Side-chain replacements in a nanobody designed against Ralstonia elongation factor Tu

Target sequence, from Ralstonia elongation factor Tu: MKPDAIIKVRFFTTAEGGRNTAVEGQFYACPLFVEGEGQGFDCRLLLEGQRLELGSTYEVPVKFLYREPALSKLAVGKHVLLWEGRDVAKGQVIKIADEP

Starting nanobody (VHH) sequence: QVQLVESGGGLVQAGGSLRLSCAASGFTGKIYYMYWYRQAPGKEREWVAAIYVGDGSTRYADSVKGRFTISRDNAKNTVYLQMNSLKPEDTAVYYCNVLTYGGGGSSDFYWGQGTQVTVSA

Backbone model:
């Protein structure tokens, strides 16, 4: 699956109000919120079996349900939040793909 | 087969209310998120609201916050959108969507035909 962007992401620790378990598997799906935007963008982090420990920072490819609306609001350096009923991670866009 | 059936749309005057429903069936995996989207003429489809199935938490686009309420019926895989204080700019075809995990790891999103909401001045 070809990613739409790469983000530098840190899942909050449980003590910070994040998840109770690390993130792992083929993908992790959730709404993503871009700083300054009033809407969510449904996405998948493309993990390919990688385990993302809470509190650590990783560079992770992202695929959006609707690429064009999401990418119209992203730029390198933009901050994002991942939501799983509550904010569970913060991130920053480090790359945006030129083509789908 | 996976089916999403939206209903409850119609014509209403500004300031009025409508309640949309979406029945989801045919999924083999667990539903994690249920959503409402809308598409106005000449615009891209936009996210309106989400509900996280795990604990019922909700989140809304700023343009509808305070006026719209997403909710679900746990027993029926049905999601609702209560729309109050409607404005002409809410005129759109409204679509529901679900996100599932399991059942072969499908990542496909499913859309119904949508339900038209028209708000007259």
């Amino acid at each position: 699956m070809k990613p739409d962007a790469i983000i530098k992401v840190r899942f909050f620790t449980t003590a910070e109000g994040g998840r109770n378990t690390a993130v792992e598997g083929q993908f992790y799906a959730c709404p993503l919120f871009v700083e300054g935007e009033g809407q969510g963008f449904d996405c998948r982090l493309l993990l390919e079996g990688q385990r993302l420990e809470l509190g650590s920072t990783y560079e992770v490819p992202v695929k959006f349900l609707y690429r064009e609306p999401a990418l119209s609001k992203l730029a390198v350096g933009k901050h994002v939040l991942l939501w799983e009923g509550r904010d569970v991670a913060k991130g920053q866009v480090i790359k945006i793909a030129d083509e789908p | 087969q996976v089916q999403l059936v939206e209903s409850g749309g119609g014509l209403v005057q500004a300031g009025g209310s409508l309640r949309l429903s979406c029945a989801a069936s045919g999924f083999t995996g667990k539903i994690y998120y249920m959503y409402w989207y809308r598409q106005a003429p000449g615009k891209e489809r936009e996210w309106v609201a989400a509900i996280y199935v795990g604990d019922g938490s909700t989140r809304y686009a700023d343009s509808v916050k305070g006026r719209f309420t997403i909710s679900r019926d746990n027993a029926k895989n049905t999601v609702y959108l209560q729309m109050n204080s409607l404005k002409p700019e809410d005129t759109a075809v409204y679509y529901c969507n679900v996100l599932t995990y399991g059942g072969g790891g499908s990542s496909d999103f499913y859309w119904g035909q949508g339900t038209q909401v028209t708000v007259s001045a």

The site comprised target strand residues, including A29–P31, F33, D42–R44 and W83, the loops at G38–G40, L65–Y66 and E84–D87, and the helical residue P69. The binder engaged it through all three CDRs and its framework. Numbering runs sequentially along each chain and follows no antibody scheme. All structures, gains and losses described here were computed, not measured. Each step modified the best design so far, called the template.

Step 1, Y52→N, replaced a CDR2 tyrosine that lay against target W83, E84 and G85 and hydrogen-bonded to E84. The variant was predicted to bind far worse and was dropped. It could not be placed reliably on the target, perhaps because the small, polar asparagine offered too little nonpolar surface.

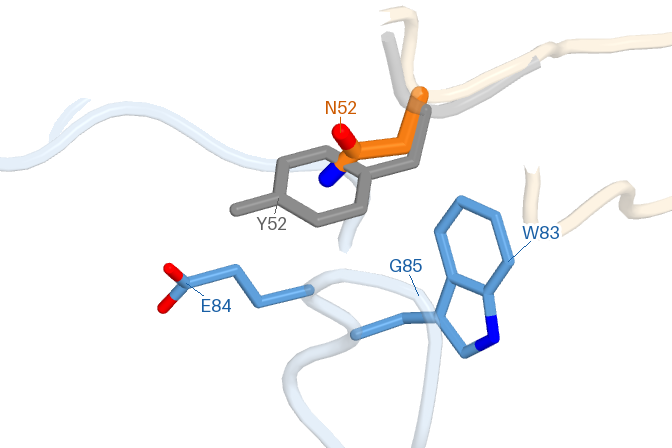
Y52→N overlaid on the template pose, with the old side chain gray, the new one orange and target W83, E84 and G85 blue. Dashes in these pictures mark polar contacts in a single prediction; only those that persist from model to model count as bonds in the text.

Step 2, Y33→F, removed the hydroxyl from a CDR1 ring resting on target C30, P31 and W83. The predicted effect on binding was negative. Phenylalanine kept those contacts, while binder Y52 lost its hydrogen bond to target E84. The hydroxyl may have helped seat the binder, although the contacts did not show how.

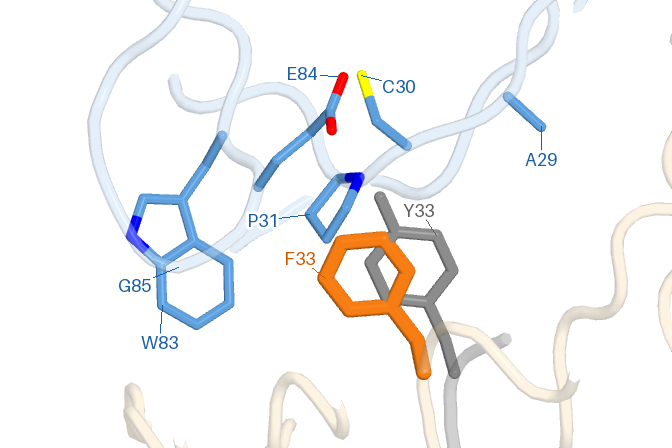
Y33→F beside target C30, P31 and W83.

Step 3, Y33→S + Y52→A + F109→K, changed both of those tyrosines and a CDR3 phenylalanine that contacted target L65. With these replacements, the binder was predicted to fall far short of the template. No dependable complex emerged. Removing three aromatic rings probably cost too much packing, but their effects could not be separated.

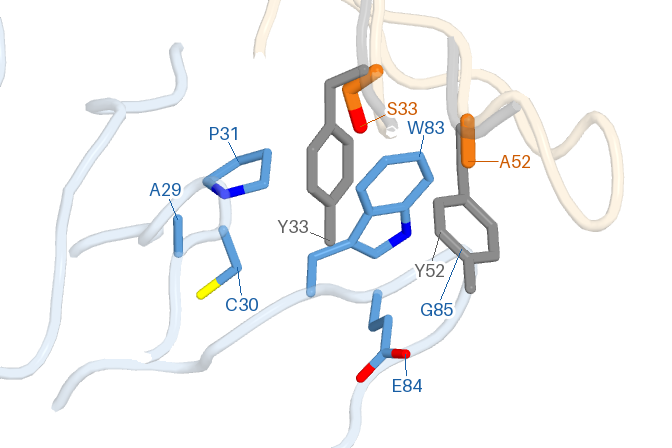
Y33→S + Y52→A overlaid on the template pose near target P31, W83 and E84.

Step 4, S107→W, enlarged a CDR3 residue whose backbone hydrogen-bonded to target R44. Relative to the template, computed binding was far worse. The binding mode became uncertain, possibly because the loop could not accommodate an indole there.

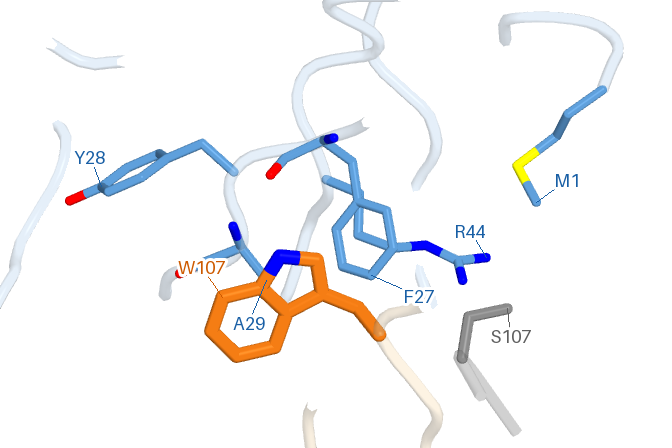
S107→W overlaid on the template pose near target F27, Y28 and R44.

Step 5, Y101→M, replaced a CDR3 tyrosine hydrogen-bonded to the backbone of target A29. The variant was set aside as a weaker predicted binder. Methionine found no lasting contact, and the bond between binder Y52 and target E84 also disappeared. The tyrosine hydroxyl probably helped anchor CDR3 to the strand.

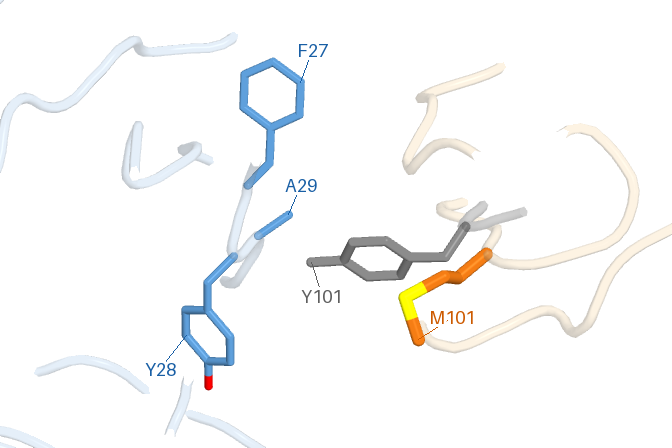
Y101→M beside target F27, Y28 and A29.

Step 6, D55→H, altered a CDR2 aspartate that only grazed target G85. The predicted effect was strongly negative, and no reliable pose was found. So slight a contact did not explain the loss, though the aspartate may have supported the shape of the loop.

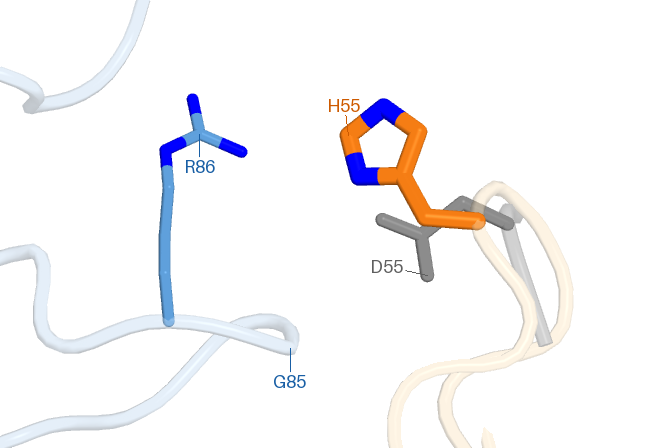
D55→H beside target G85 and R86.

Step 7, S57→M, lengthened a CDR2 side chain that touched target W83 and G85 and hydrogen-bonded to the G85 backbone. With methionine in place, the binder was expected to underperform the template. Only the packing against G85 remained, suggesting that the compact serine fitted better beside W83.

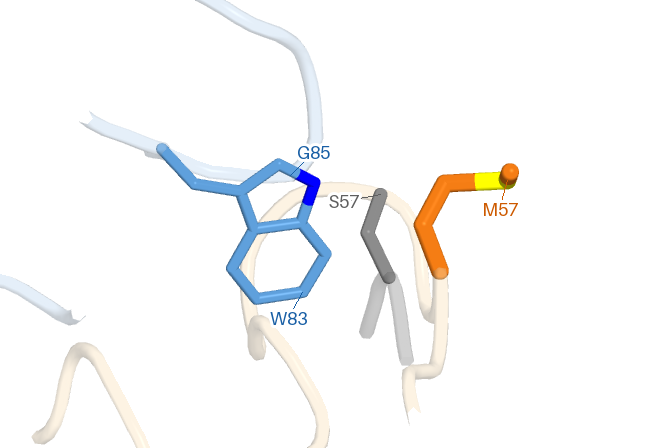
S57→M beside target W83 and G85.

Step 8 combined Y52→I + T58→N + R59→L in CDR2. Binder Y52 covered target W83–G85, T58 brushed W83, and R59 lay on target F33 and W83 while forming a salt bridge with D87. Modelled binding was far worse than the template's, with no trustworthy pose. Leucine could not preserve the salt bridge, a plausible cause that was not tested alone.

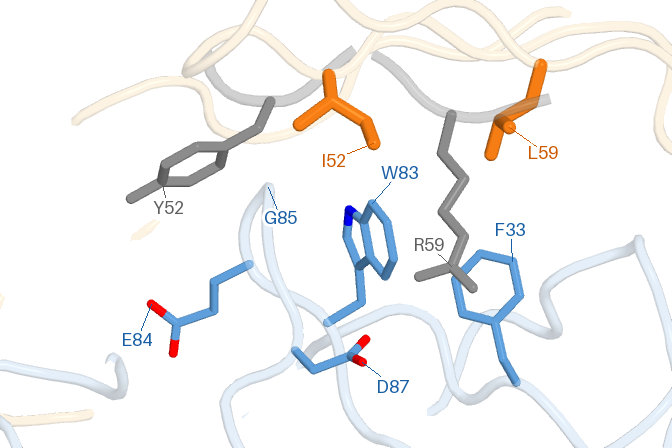
Y52→I + R59→L beside target F33, W83, E84 and D87.

Step 9, Y33→T + Y52→N + Y101→R, replaced the two tyrosines touching target W83 and the one bonded to target A29. The variant was predicted to bind far worse and was discarded. Its placement was unresolved, as with Y52→N alone, so it revealed little about the other two replacements.

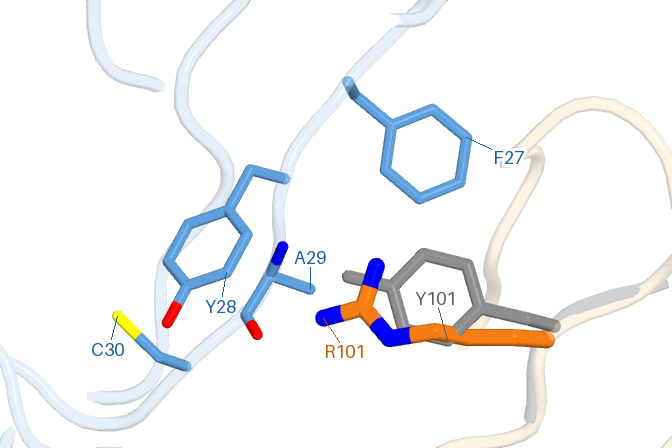
Y101→R overlaid on the template pose near target F27, Y28, A29 and C30.

Step 10, Y52→L, put an aliphatic side chain in place of the ring covering target W83, E84 and G85. The predicted effect was positive, and the variant became the template. Leucine packed only against E84. Binder W47 gained a hydrogen bond to target D42, while binder S57 lost its bond to the target G85 backbone. The tyrosine's own hydrogen bond was thus dispensable, and a smaller but still nonpolar side chain may have let the framework settle against D42.

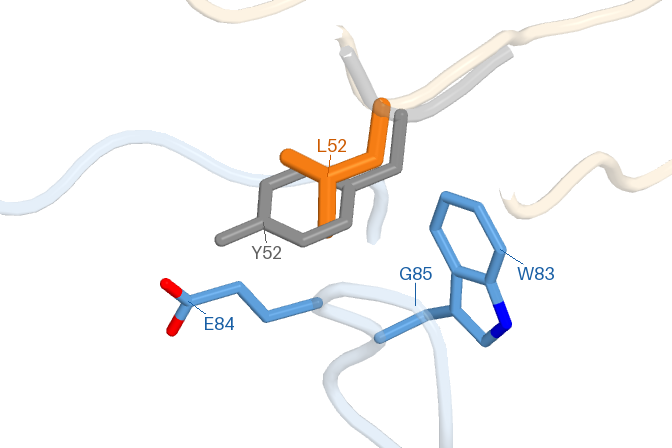
Y52→L beside target W83, E84 and G85.

Step 11, F109→Y, added a hydroxyl to a CDR3 ring that now contacted target D42, R44 and L65. With tyrosine in place, the binder was predicted to outperform the template and was carried forward. The residue kept its packing and gained a hydrogen bond to the backbone of target C43, the likely source of the improvement. Binder Y33 also bonded to the target A29 backbone, and binder Y35 reached target P31.

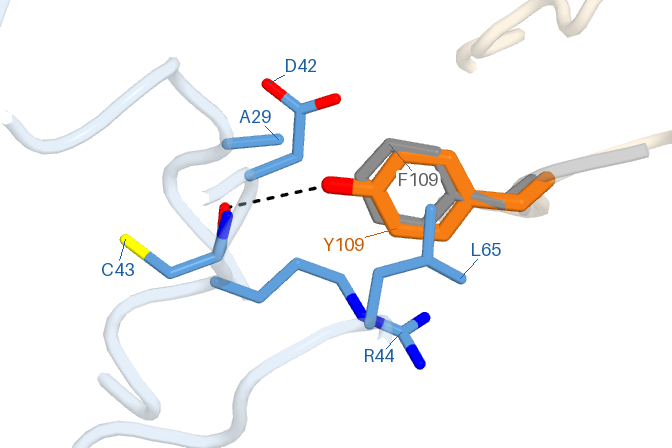
F109→Y beside target D42, C43, R44 and L65.

Step 12, G102→R, replaced a CDR3 glycine that had no persistent target contact. Computed binding was worse than the template's. Arginine found no partner either, and three binder residues lost interactions: Y33 its bond to target A29, Y35 its packing on P31, and W47 its bond to D42. Reduced loop flexibility may have disturbed them indirectly.

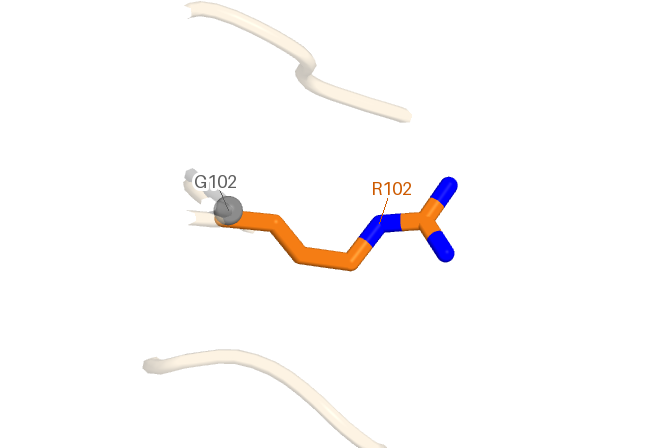
G102→R, with no target residue near enough to be drawn.

Step 13 combined Y35→F + G102→R + D108→E. In CDR1, Y35 touched target P31 and hydrogen-bonded to D42, whereas neither CDR3 residue made steady contact. The variant was predicted to bind better and became the template. F35 packed on target D42 without a hydrogen bond, R102 remained unengaged, and E108 lightly touched target R44. Binder Y33 lost its bond to target A29, and binder S107 lost a bond to R44 but kept the one through its backbone. These contacts did not explain the gain. Because G102→R alone had been unfavorable, the benefit presumably required one or both of the other replacements.

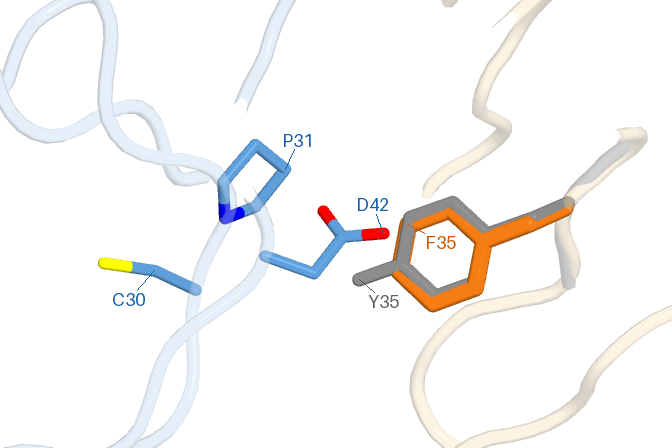
Y35→F beside target C30, P31 and D42.

Step 14, L52→G, removed the side chain resting on target E84. The predicted effect was strongly negative, and the complex could not be modelled with confidence. Together with the asparagine result, this suggested that the position needed substantial nonpolar bulk.

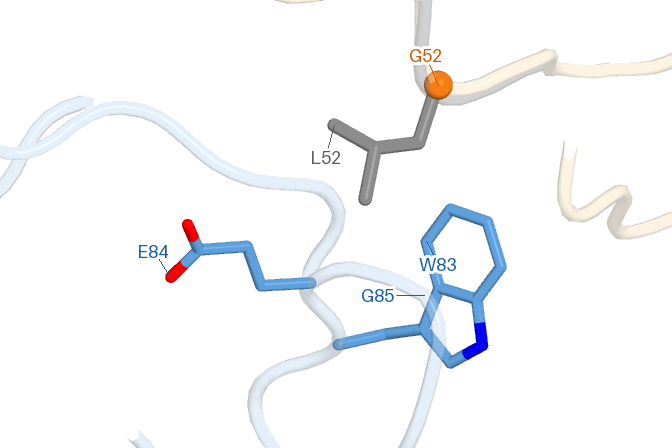
L52→G overlaid on the template pose near target W83, E84 and G85.

Step 15, A50→I, enlarged a CDR2 residue in marginal contact with target P31 and W83. With isoleucine in place, the binder was expected to fall far below the template. Isoleucine packed on both residues, and binder F35, Y37 and N97 gained interactions with target L65, D42 and Y66, respectively. However, binder Y33 lost its packing on W83, and hydrogen bonds from binder Y32 to target E84 and binder W47 to target D42 disappeared. The added bulk probably shifted the interface at the expense of more valuable contacts.

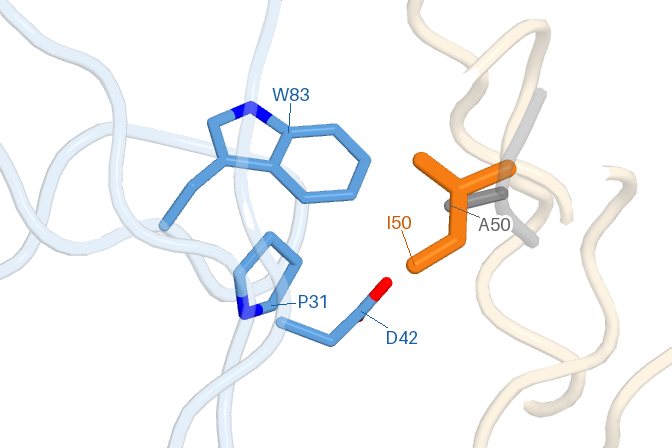
A50→I beside target P31, D42 and W83.

Step 16, Y109→L, replaced the tyrosine that spanned target D42, R44 and L65 and bonded to the C43 backbone. Against the template, modelled binding was far worse. Leucine retained only L65. Binder Y32, W47 and S107 lost hydrogen bonds, which new contacts by binder F35, E46 and L99 did not offset. This patch appeared to need the reach and flat face of a ring.

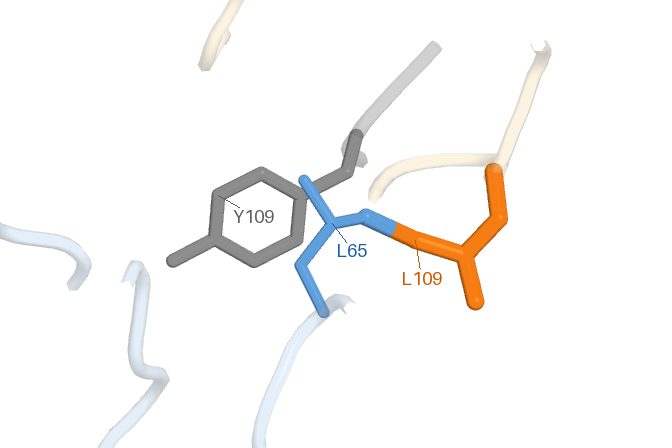
Y109→L beside target L65, with the template overlaid on the new pose.

Step 17, S57→G, removed the small side chain lying against target W83 and G85. The variant was dropped as a far weaker predicted binder. Glycine scarcely reached either residue, and binder W47 lost its bond to target D42, although binder F35, A50 and L52 gained packing. As with methionine, poorer contact with W83 may have contributed, here compounded by a looser loop.

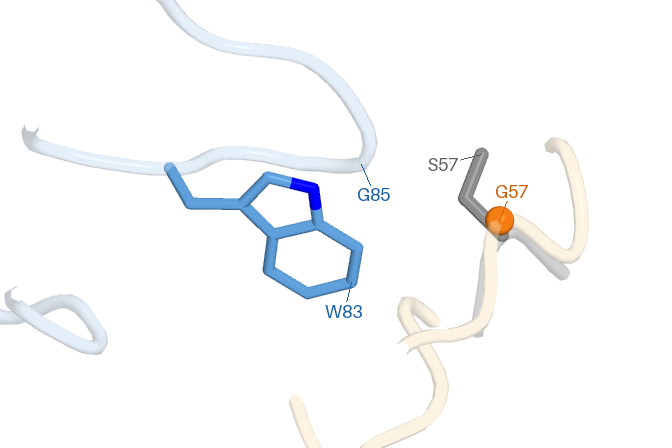
S57→G beside target W83 and G85.

Step 18, Y33→R, replaced the tyrosine that covered target C30, P31 and W83 and by now bonded to the W83 backbone. The predicted effect was strongly negative, leaving no credible pose. A flexible, charged side chain was probably a poor match for this largely nonpolar patch.

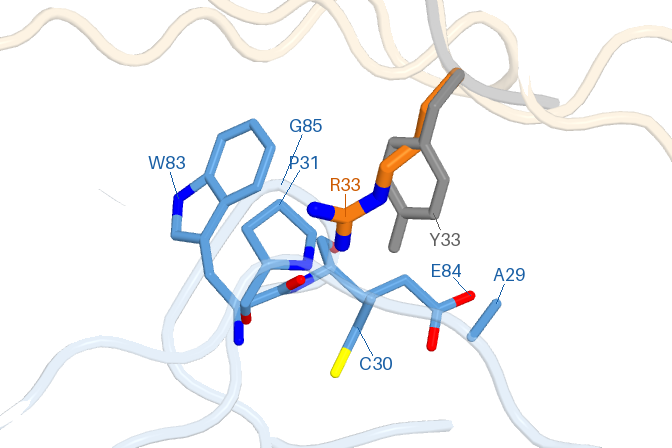
Y33→R overlaid on the template pose near target C30, P31 and W83.

The best design came from step 13 and carried Y35→F + Y52→L + G102→R + D108→E + F109→Y. It was predicted to bind far better than the starting nanobody, and its interface was modelled with confidence.

Final sequence: QVQLVESGGGLVQAGGSLRLSCAASGFTGKIYYMFWYRQAPGKEREWVAAILVGDGSTRYADSVKGRFTISRDNAKNTVYLQMNSLKPEDTAVYYCNVLTYRGGGSSEYYWGQGTQVTVSA

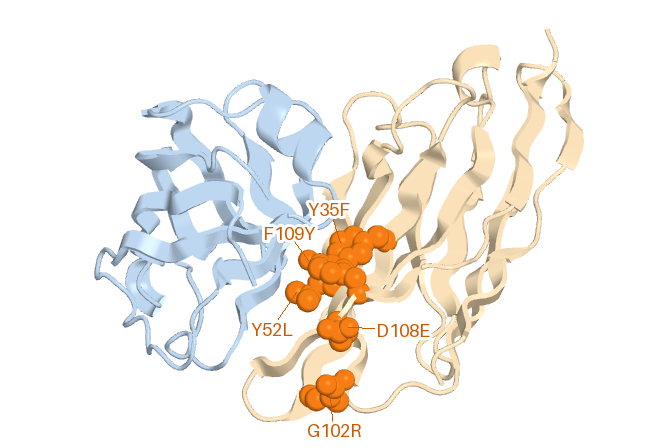
The final complex, with the target pale blue, the binder pale orange and side chains that differ from the start shown as orange spheres.

Overall, the predictions favored closely fitted side chains around target P31 and W83–G85: tyrosine at binder position 33, leucine at 52, serine at 57 and a small alanine at 50. In CDR3 they favored tyrosines at 101 and 109, whose hydroxyls could bond to the target backbone at A29 and C43. Binder F35, R102 and E108 were supported only as a set. The modelled interface also rested on the salt bridge from binder R59 to target D87 and on framework Y37, R45, W47 and W111 around target D42, L65 and Y66, although none of these was varied alone. The predictions argued against extra bulk at binder positions 50, 57 and 107, glycine at 52 or 57, asparagine at 52, histidine in place of D55, and loss of the aromatic rings at 33, 101 and 109.